An isoleucine on one strand of the target lay at the centre of this site, covered by aromatic and aliphatic side chains of the starting nanobody. The target was an Ecp2 effector domain-containing protein from the Botryosphaeriaceae fungi. Binding was never measured: every structure and outcome described here was computed.

The target sequence was: MKFFSSAITAAVFGLTVSSAVAAPTNSDASLDIEKRVDCVANAAIIRKWSEDALTRYRVAFSITRQDIDSDTFGQSCSEFGGDAITRCSAINNNIACYHSAADQSWVVDNNQVAGVGDSVEDCVIAAFRDKLASKWGCHV

The starting nanobody was: QVQLQESGGGLVQAGGSLRLSCAASGSISSNSFWTWYRQAPGKQREWVATMLSNGKTYYASSVEGRFTLSRDNAKNTVYLQMNSLKPEDTAVYYCNLWDEYGNYWGQGTQVTVSS

Backbone model:
């Protein structure tokens, strides 16, 4: 019973309010939805290194839709951080977003305070995945 | 709903090898990311390795060159081959899977490397 912390419950349920996923179900939108294939929004750490008192992360992000222009998709980087920063006790520092030829992926490079642990970054990434899914209509 | 089960942990001497498995039950998208983390007693959880949906793999600098991710799509299973193990690799290892249905974690498998 003591293990039901509010932080776990609030973060999960708050992020999983998939109202954006279900919102566009009228007839005009449903015609395009019926043609939809699998769409998965992903983001994960692919690199981590030290910069002074900060830990810098490279986070790859993608969606499986093939009908979105790559540069248009890459602008999704603006969804990184936002209100998740306060919720995750994170910082929003030195954000750099680009398509990495070496990684064959869009990436966002960002910092957290050194020593806070990778779970702080994971919290921000989870929120980012949810925003990507919502933004691109990645219907699960 | 997806459930993940890690296996393959155990006690091994320094310099030895282990292969961890993370098997997913239920339906998963072939376009998912797989990640391994580890957590030693009294320490924060640490990122170990990531496999992107295109199969490209990435490793934390502390394990690069010693650990290798691979996957068997027919079995919905990822493997972490751990070679040249060191006492500092001692931890509970967790696999993580993201797909369109959710974020899934396994229960963890203990790896203990004795000197």
């Amino acid at each position: 019973m003591k293990f039901f912390s509010s932080a776990i419950t609030a973060a999960v349920f708050g992020l999983t309010v998939s109202s954006a996923v279900a919102a566009p179900t009228n007839s005009d939108a449903s015609l395009d939805i019926e043609k939809r294939v699998d769409c998965v929004a992903n983001a994960a750490i692919i690199r981590k290194w030290s910069e002074d008192a900060l830990t810098r992360y490279r986070v790859a992000f993608s969606i499986t839709r093939q009908d979105i222009d790559s540069d248009t998709f890459g602008q999704s980087c603006s969804e990184f951080g936002g209100d998740a920063i306060t919720r995750c006790s994170a910082i929003n520092n030195n954000i750099a977003c680009y398509h990495s030829a070496a990684d064959q992926s869009w990436v966002v490079d960002n910092n957290q305070v050194a020593g806070v642990g990778d779970s702080v970054e994971d919290c921000v990434i989870a929120a980012f995945r949810d925003k990507l899914a919502s933004k691109w209509g990645c219907h699960v | 709903q997806v459930q993940l089960q890690e296996s393959g942990g155990g006690l091994v001497q320094a310099g030895g090898s282990l292969r961890l498995s993370c098997a997913a039950s239920g339906s998963i998208s072939s376009n998912s990311f797989w990640t391994w983390y580890r957590q030693a007693p009294g320490k924060q959880r640490e990122w170990v390795a990531t496999m992107l949906s295109n199969g490209k793999t990435y490793y934390a600098s502390s394990v690069e060159g010693r650990f290798t991710l691979s996957r068997d799509n027919a079995k919905n299973t990822v493997y972490l081959q751990m070679n040249s193990l060191k006492p500092e690799d001692t931890a509970v290892y967790y696999c993580n899977l993201w797909d369109e249905y959710g974020n899934y974690w396994g229960q963890g498998t203990q790896v203990t490397v004795s000197s």

Both chains were numbered sequentially, without an antibody numbering scheme. The central isoleucine was target I46. The binder's CDR1 and CDR2 covered the strands around it, CDR3 reached toward a helix, and framework residues Y37 and R45 met target D122 on that helix. Each mutant was compared with the working design, the best found up to that point.

The first mutant combined F to L at position 33, in CDR1, with L to V at position 52, in CDR2. F33 had rested on target N42, A43 and A44, and L52 on target I46 and A60. The pair probably impaired binding. No reliable pose emerged. Both replacements were smaller and may have covered the strands less fully, but their effects could not be separated.

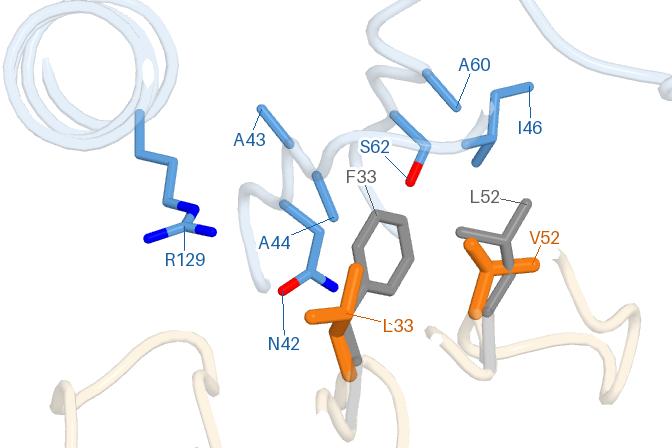
F to L at position 33 and L to V at position 52, overlaid on the earlier pose near N42, A44, I46 and A60, with old side chains gray, new ones orange and target residues blue. The close-ups each come from a single predicted structure, whose polar contacts are dashed; the discussion ignores those that don't recur across predictions.

Next came T to Y at position 35, where the CDR1 threonine only grazed target A44. With this edit, the binder was predicted to hold the target less firmly. Its placement became uncertain, perhaps because a phenol ring needed more room than the threonine had occupied.

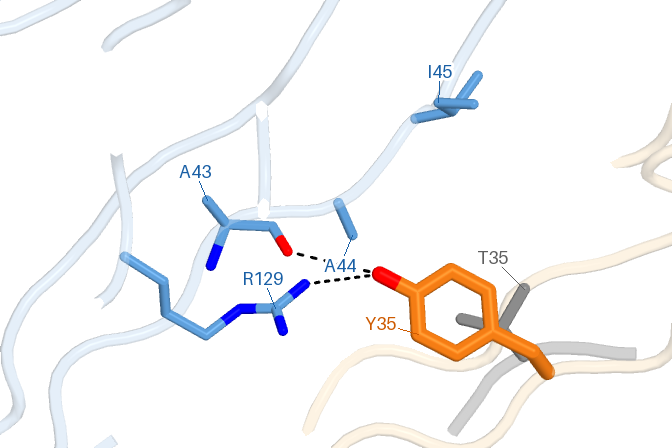
T to Y at position 35, beside target A43, A44, I45 and R129.

Another mutant joined L to E at position 52 with Y to T at position 58, both in CDR2. L52 had touched target I46 and A60, while Y58 had lain against I46 and D103 and hydrogen-bonded to the latter. Edited this way, the binder was expected to bind less strongly. No convincing complex formed in the prediction. A charge facing nonpolar residues or the loss of a ring could each have been responsible.

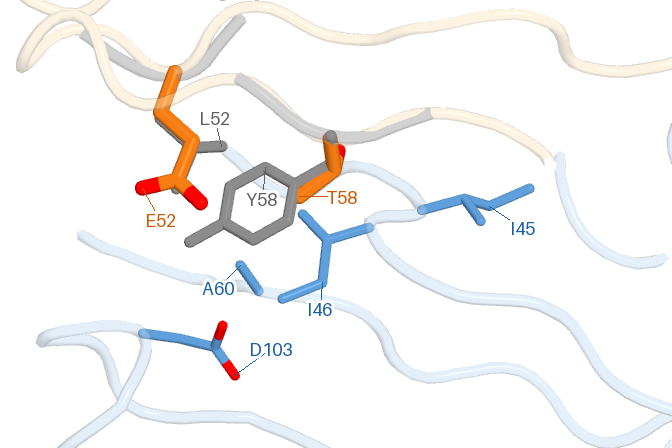
L to E at position 52 and Y to T at position 58, overlaid on the earlier pose by target I46, A60 and D103.

In CDR1, N to Y at position 31 replaced a residue that touched target T64 and made a backbone hydrogen bond to N42. The edit probably weakened binding. The binder had no well-defined pose. A backbone bond can survive a side-chain change, so the ring may have hindered the loop's close approach.

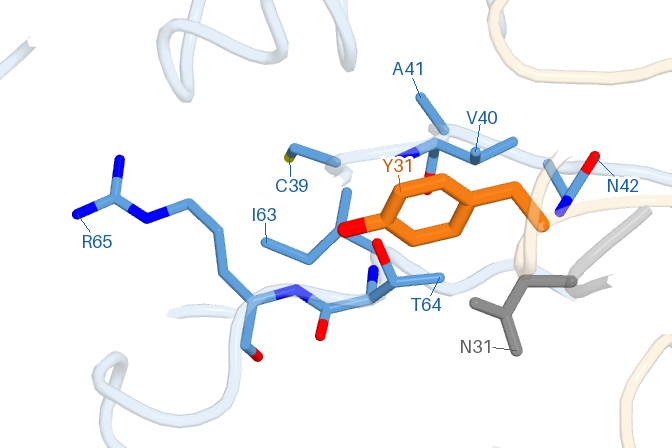
N to Y at position 31, overlaid on the earlier pose near target V40, N42 and T64.

Y to K at position 58 exchanged the ring lying on target I46 and hydrogen-bonding to D103 for a positive charge. With lysine, the modelled binder held the target less firmly. No pose could be trusted. Lysine might in principle have paired with the aspartate, but its flexible chain was presumably a poor substitute for a flat surface against I46.

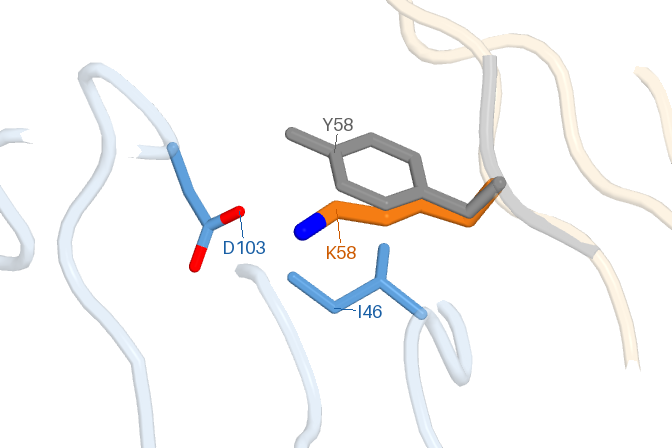
Y to K at position 58, overlaid on the earlier pose beside target I46 and D103.

T to S at position 50 removed a methyl group from the CDR2 residue that hydrogen-bonded to the backbone of target I45. So edited, the binder was predicted to bind less strongly. Although serine retained a hydroxyl, the complex was left unresolved. Threonine's branch may have helped to orient that hydroxyl.

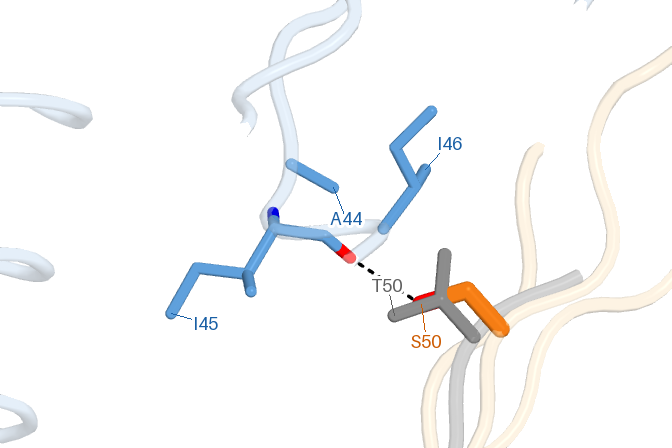
T to S at position 50, next to target A44, I45 and I46.

T to R at position 50 put a long, charged side chain in place of the same hydrogen bond partner of target I45. This probably impaired binding. The prediction gave no dependable arrangement, and arginine was plausibly too long for a position so near the target's backbone.

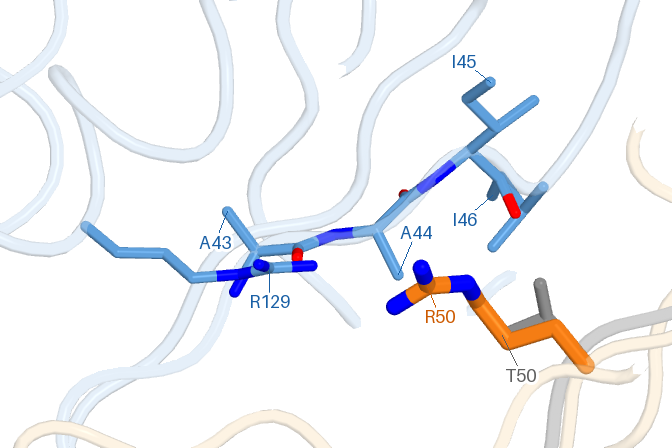
T to R at position 50, overlaid on the earlier pose near target A44, I45, I46 and R129.

T to I at position 50 kept the branched shape but removed the hydroxyl that met target I45. With isoleucine, the computed hold on the target was weaker. Again the pose was uncertain. Together, these substitutions suggested that the position needed small size, branching and a hydroxyl at once.

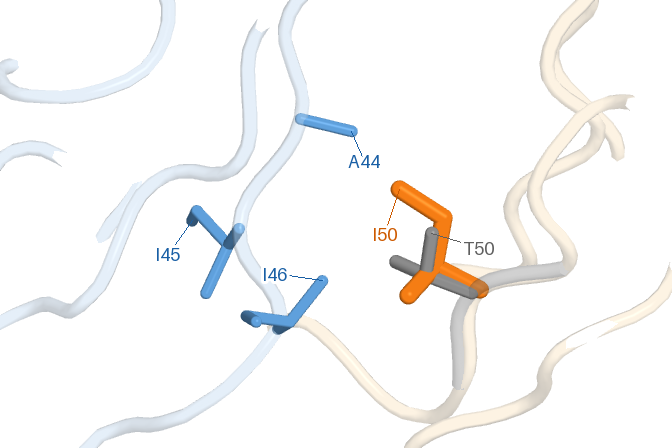
T to I at position 50, overlaid on the earlier pose by target A44, I45 and I46.

Y to F at position 58 deleted the hydroxyl from the ring that touched target I46 and hydrogen-bonded to D103. Given this edit, the binder was expected to bind far more strongly, and it became the working design. F58 still lay against both residues, without the hydrogen bond. The pose shifted, bringing binder N31 against target V40 and binder K56 against Q104. Read alongside the lysine result, this suggested that the ring was what mattered, and that the hydroxyl may have tethered the binder in a less favorable position.

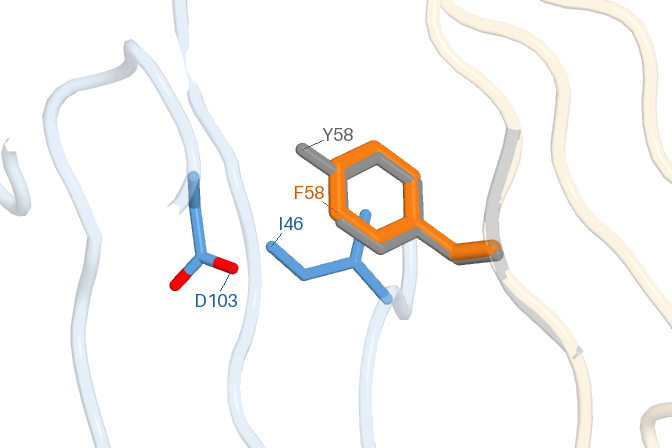
Y to F at position 58, beside target I46 and D103.

On this new background, F to M at position 33 replaced the ring over target N42, A43 and A44 with a flexible chain. The edit probably impaired binding severely. Methionine reached the same residues, but binder N31 lost its backbone bond to N42 and binder L52 left A60. The rigid ring may therefore have braced neighboring parts of the interface.

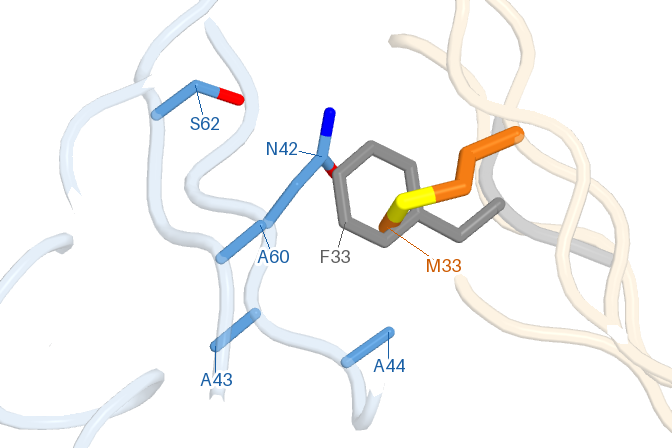
F to M at position 33, against target N42, A43 and A44.

K to R at position 56 altered a CDR2 residue that lay along target D103 and Q104. With arginine, the binder was predicted to hold the target much less firmly. R56 gave up those contacts and hydrogen-bonded to the backbone of target A102 instead. Since the charge was unchanged, lysine's slimmer shape seemed the better fit to this loop.

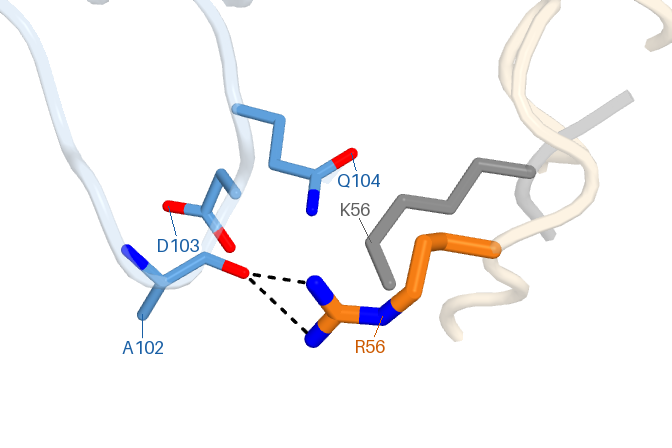
K to R at position 56, near target A102, D103 and Q104.

F to A at position 33 removed the ring covering target N42, A43 and A44. Edited thus, the binder was expected to bind far less strongly. It found no credible pose. The short side chains of target A43 and A44 presumably left space that a methyl group could not fill.

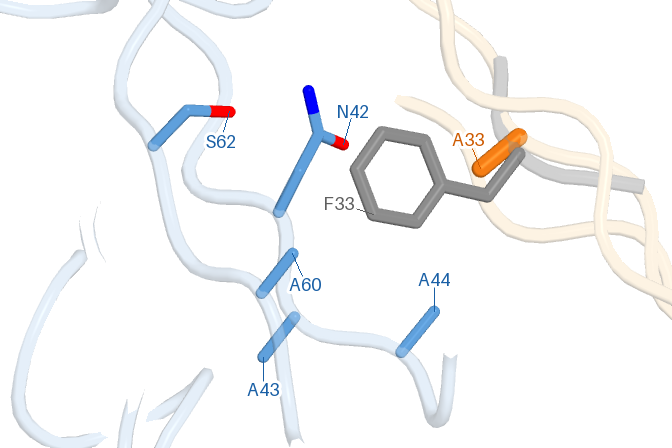
F to A at position 33, facing target N42, A43 and A44.

L to F at position 52 enlarged the side chain that had been in contact with target I46 and A60. This probably weakened binding greatly. The complex could not be placed with confidence, suggesting that a nonpolar side chain also had to have the proper shape here.

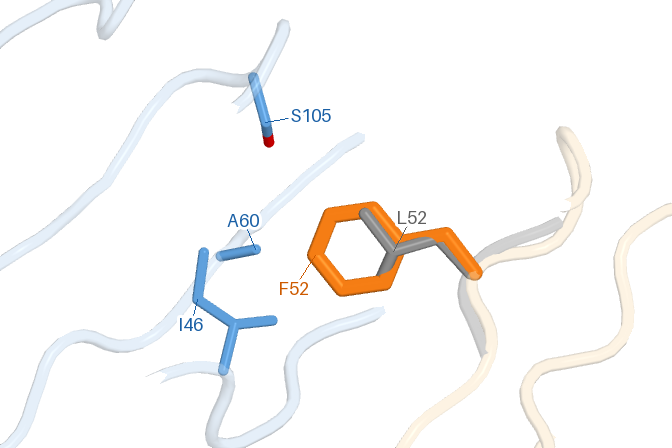
L to F at position 52, overlaid on the earlier pose near target I46, A60 and S105.

L to Y at position 52 offered the same patch, target I46 and A60, a ring with a polar tip. With tyrosine, the modelled binder held the target much less firmly. No reliable pose appeared. As phenylalanine had behaved alike, the ring was a likelier cause than the hydroxyl.

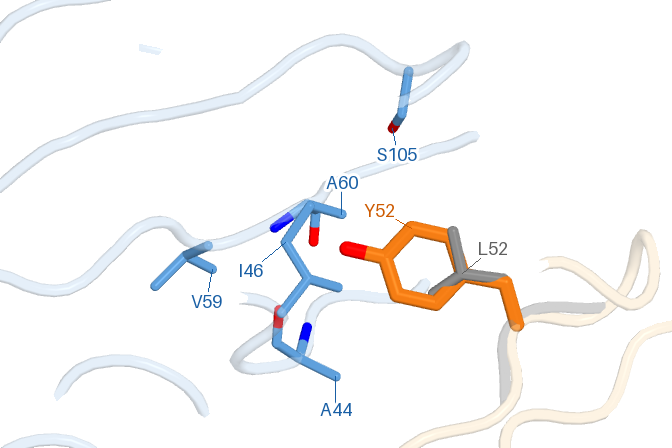
L to Y at position 52, overlaid on the earlier pose near target I46, A60 and S105.

A further mutant paired I to V at position 28, in CDR1, with W to Y at position 98, in CDR3. I28 had made no lasting contact with the target, whereas W98 had rested on helix residues A126 and R129. With both edits made, the binder was predicted to bind far more strongly, and both were carried forward. V28 remained out of steady contact. Y98 left A126, stayed against R129 and hydrogen-bonded to target D130. Elsewhere, binder F33 reached target A60, T50 reached I46, and W47 bonded to the backbone of I45. A smaller, more polar ring may have suited the charged helix and let the binder settle closer, although neither edit was tested alone.

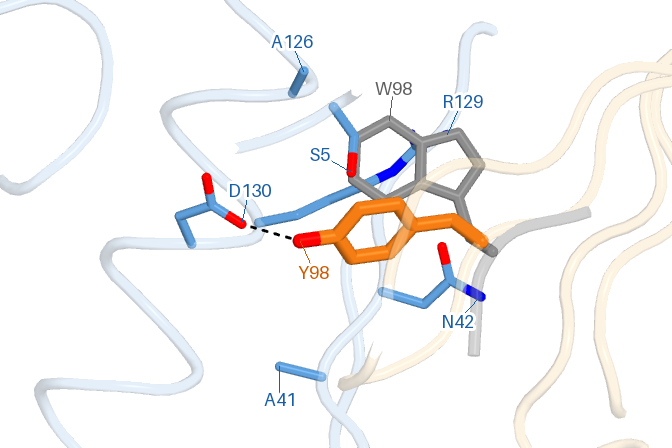
W to Y at position 98, near target A126, R129 and D130.

F to L at position 33 was then combined with Y to L at position 101, in CDR3. F33 by now covered target N42, A43, A44 and A60, while Y101 had no consistent partner. The combination probably impaired binding greatly. The pose became indeterminate. This agreed with the other replacements of F33, but a contribution from position 101 could not be excluded.

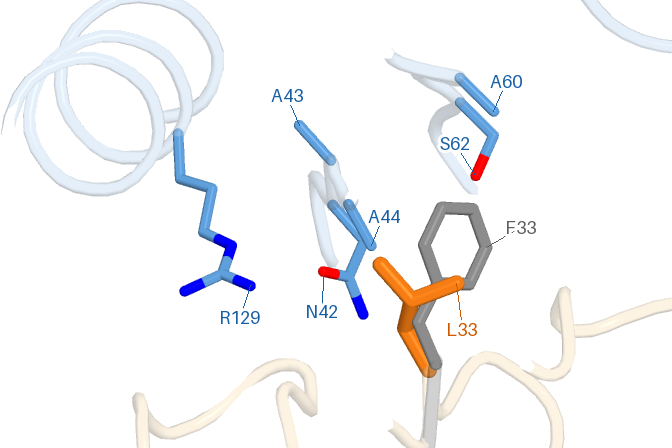
F to L at position 33, overlaid on the earlier pose near target N42, A43, A44 and A60.

N to R at position 103 lengthened a CDR3 residue that only brushed target A126 and R129. With arginine, the binder was predicted to hold the target more firmly, and the edit was kept. R103 formed a salt bridge with target D122, while binder F33 lost contact with A44 and binder R45 lost a hydrogen bond to S119. Arginine's reach and charge apparently gained more at the aspartate than these losses cost.

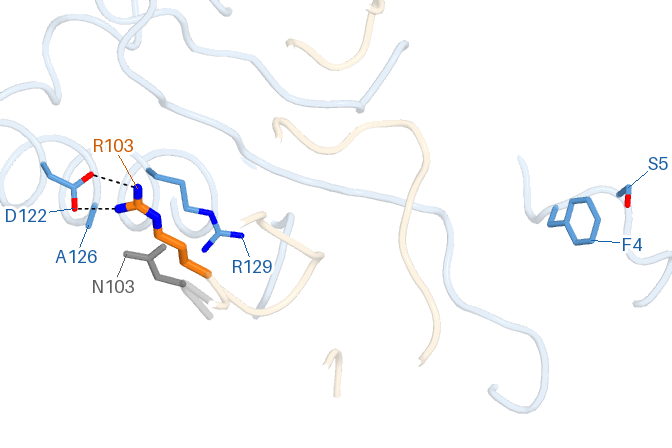
N to R at position 103, near target D122, A126 and R129.

This mutant was the best design overall, with a confidently modelled interface and far better predicted binding than the start. It carried I to V at position 28, Y to F at position 58, W to Y at position 98 and N to R at position 103.

Its sequence was: QVQLQESGGGLVQAGGSLRLSCAASGSVSSNSFWTWYRQAPGKQREWVATMLSNGKTFYASSVEGRFTLSRDNAKNTVYLQMNSLKPEDTAVYYCNLYDEYGRYWGQGTQVTVSS

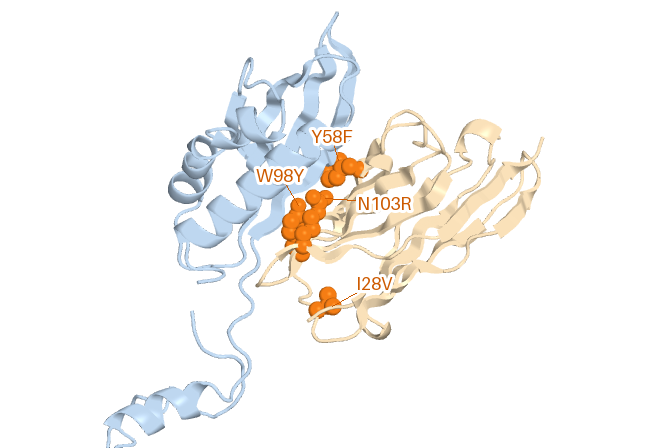
The whole final complex, with the target pale blue, the binder pale orange and side chains that differ from the start as orange spheres.

On the target's strands, the predictions favored closely fitted side chains: binder F33 over N42, A43, A60 and S62, L52 against A60, and T50 bonded to the backbone of I45. Framework W47, never varied, lay along target I45 to K48. Beside target D103, they favored a ring without a hydroxyl at binder position 58, which also covered I46, and lysine over arginine at position 56.

On the helix, the predictions favored positive charge at target D122, where binder R103 joined R45 and Y37. Tyrosine at binder position 98 appeared to suit target R129, though it arrived together with V28 and its bond to D130 was absent from the final model. They argued against tyrosine at binder positions 31 and 35, aromatic rings at 52, serine, arginine or isoleucine at 50, and giving up the ring at 33 or 58.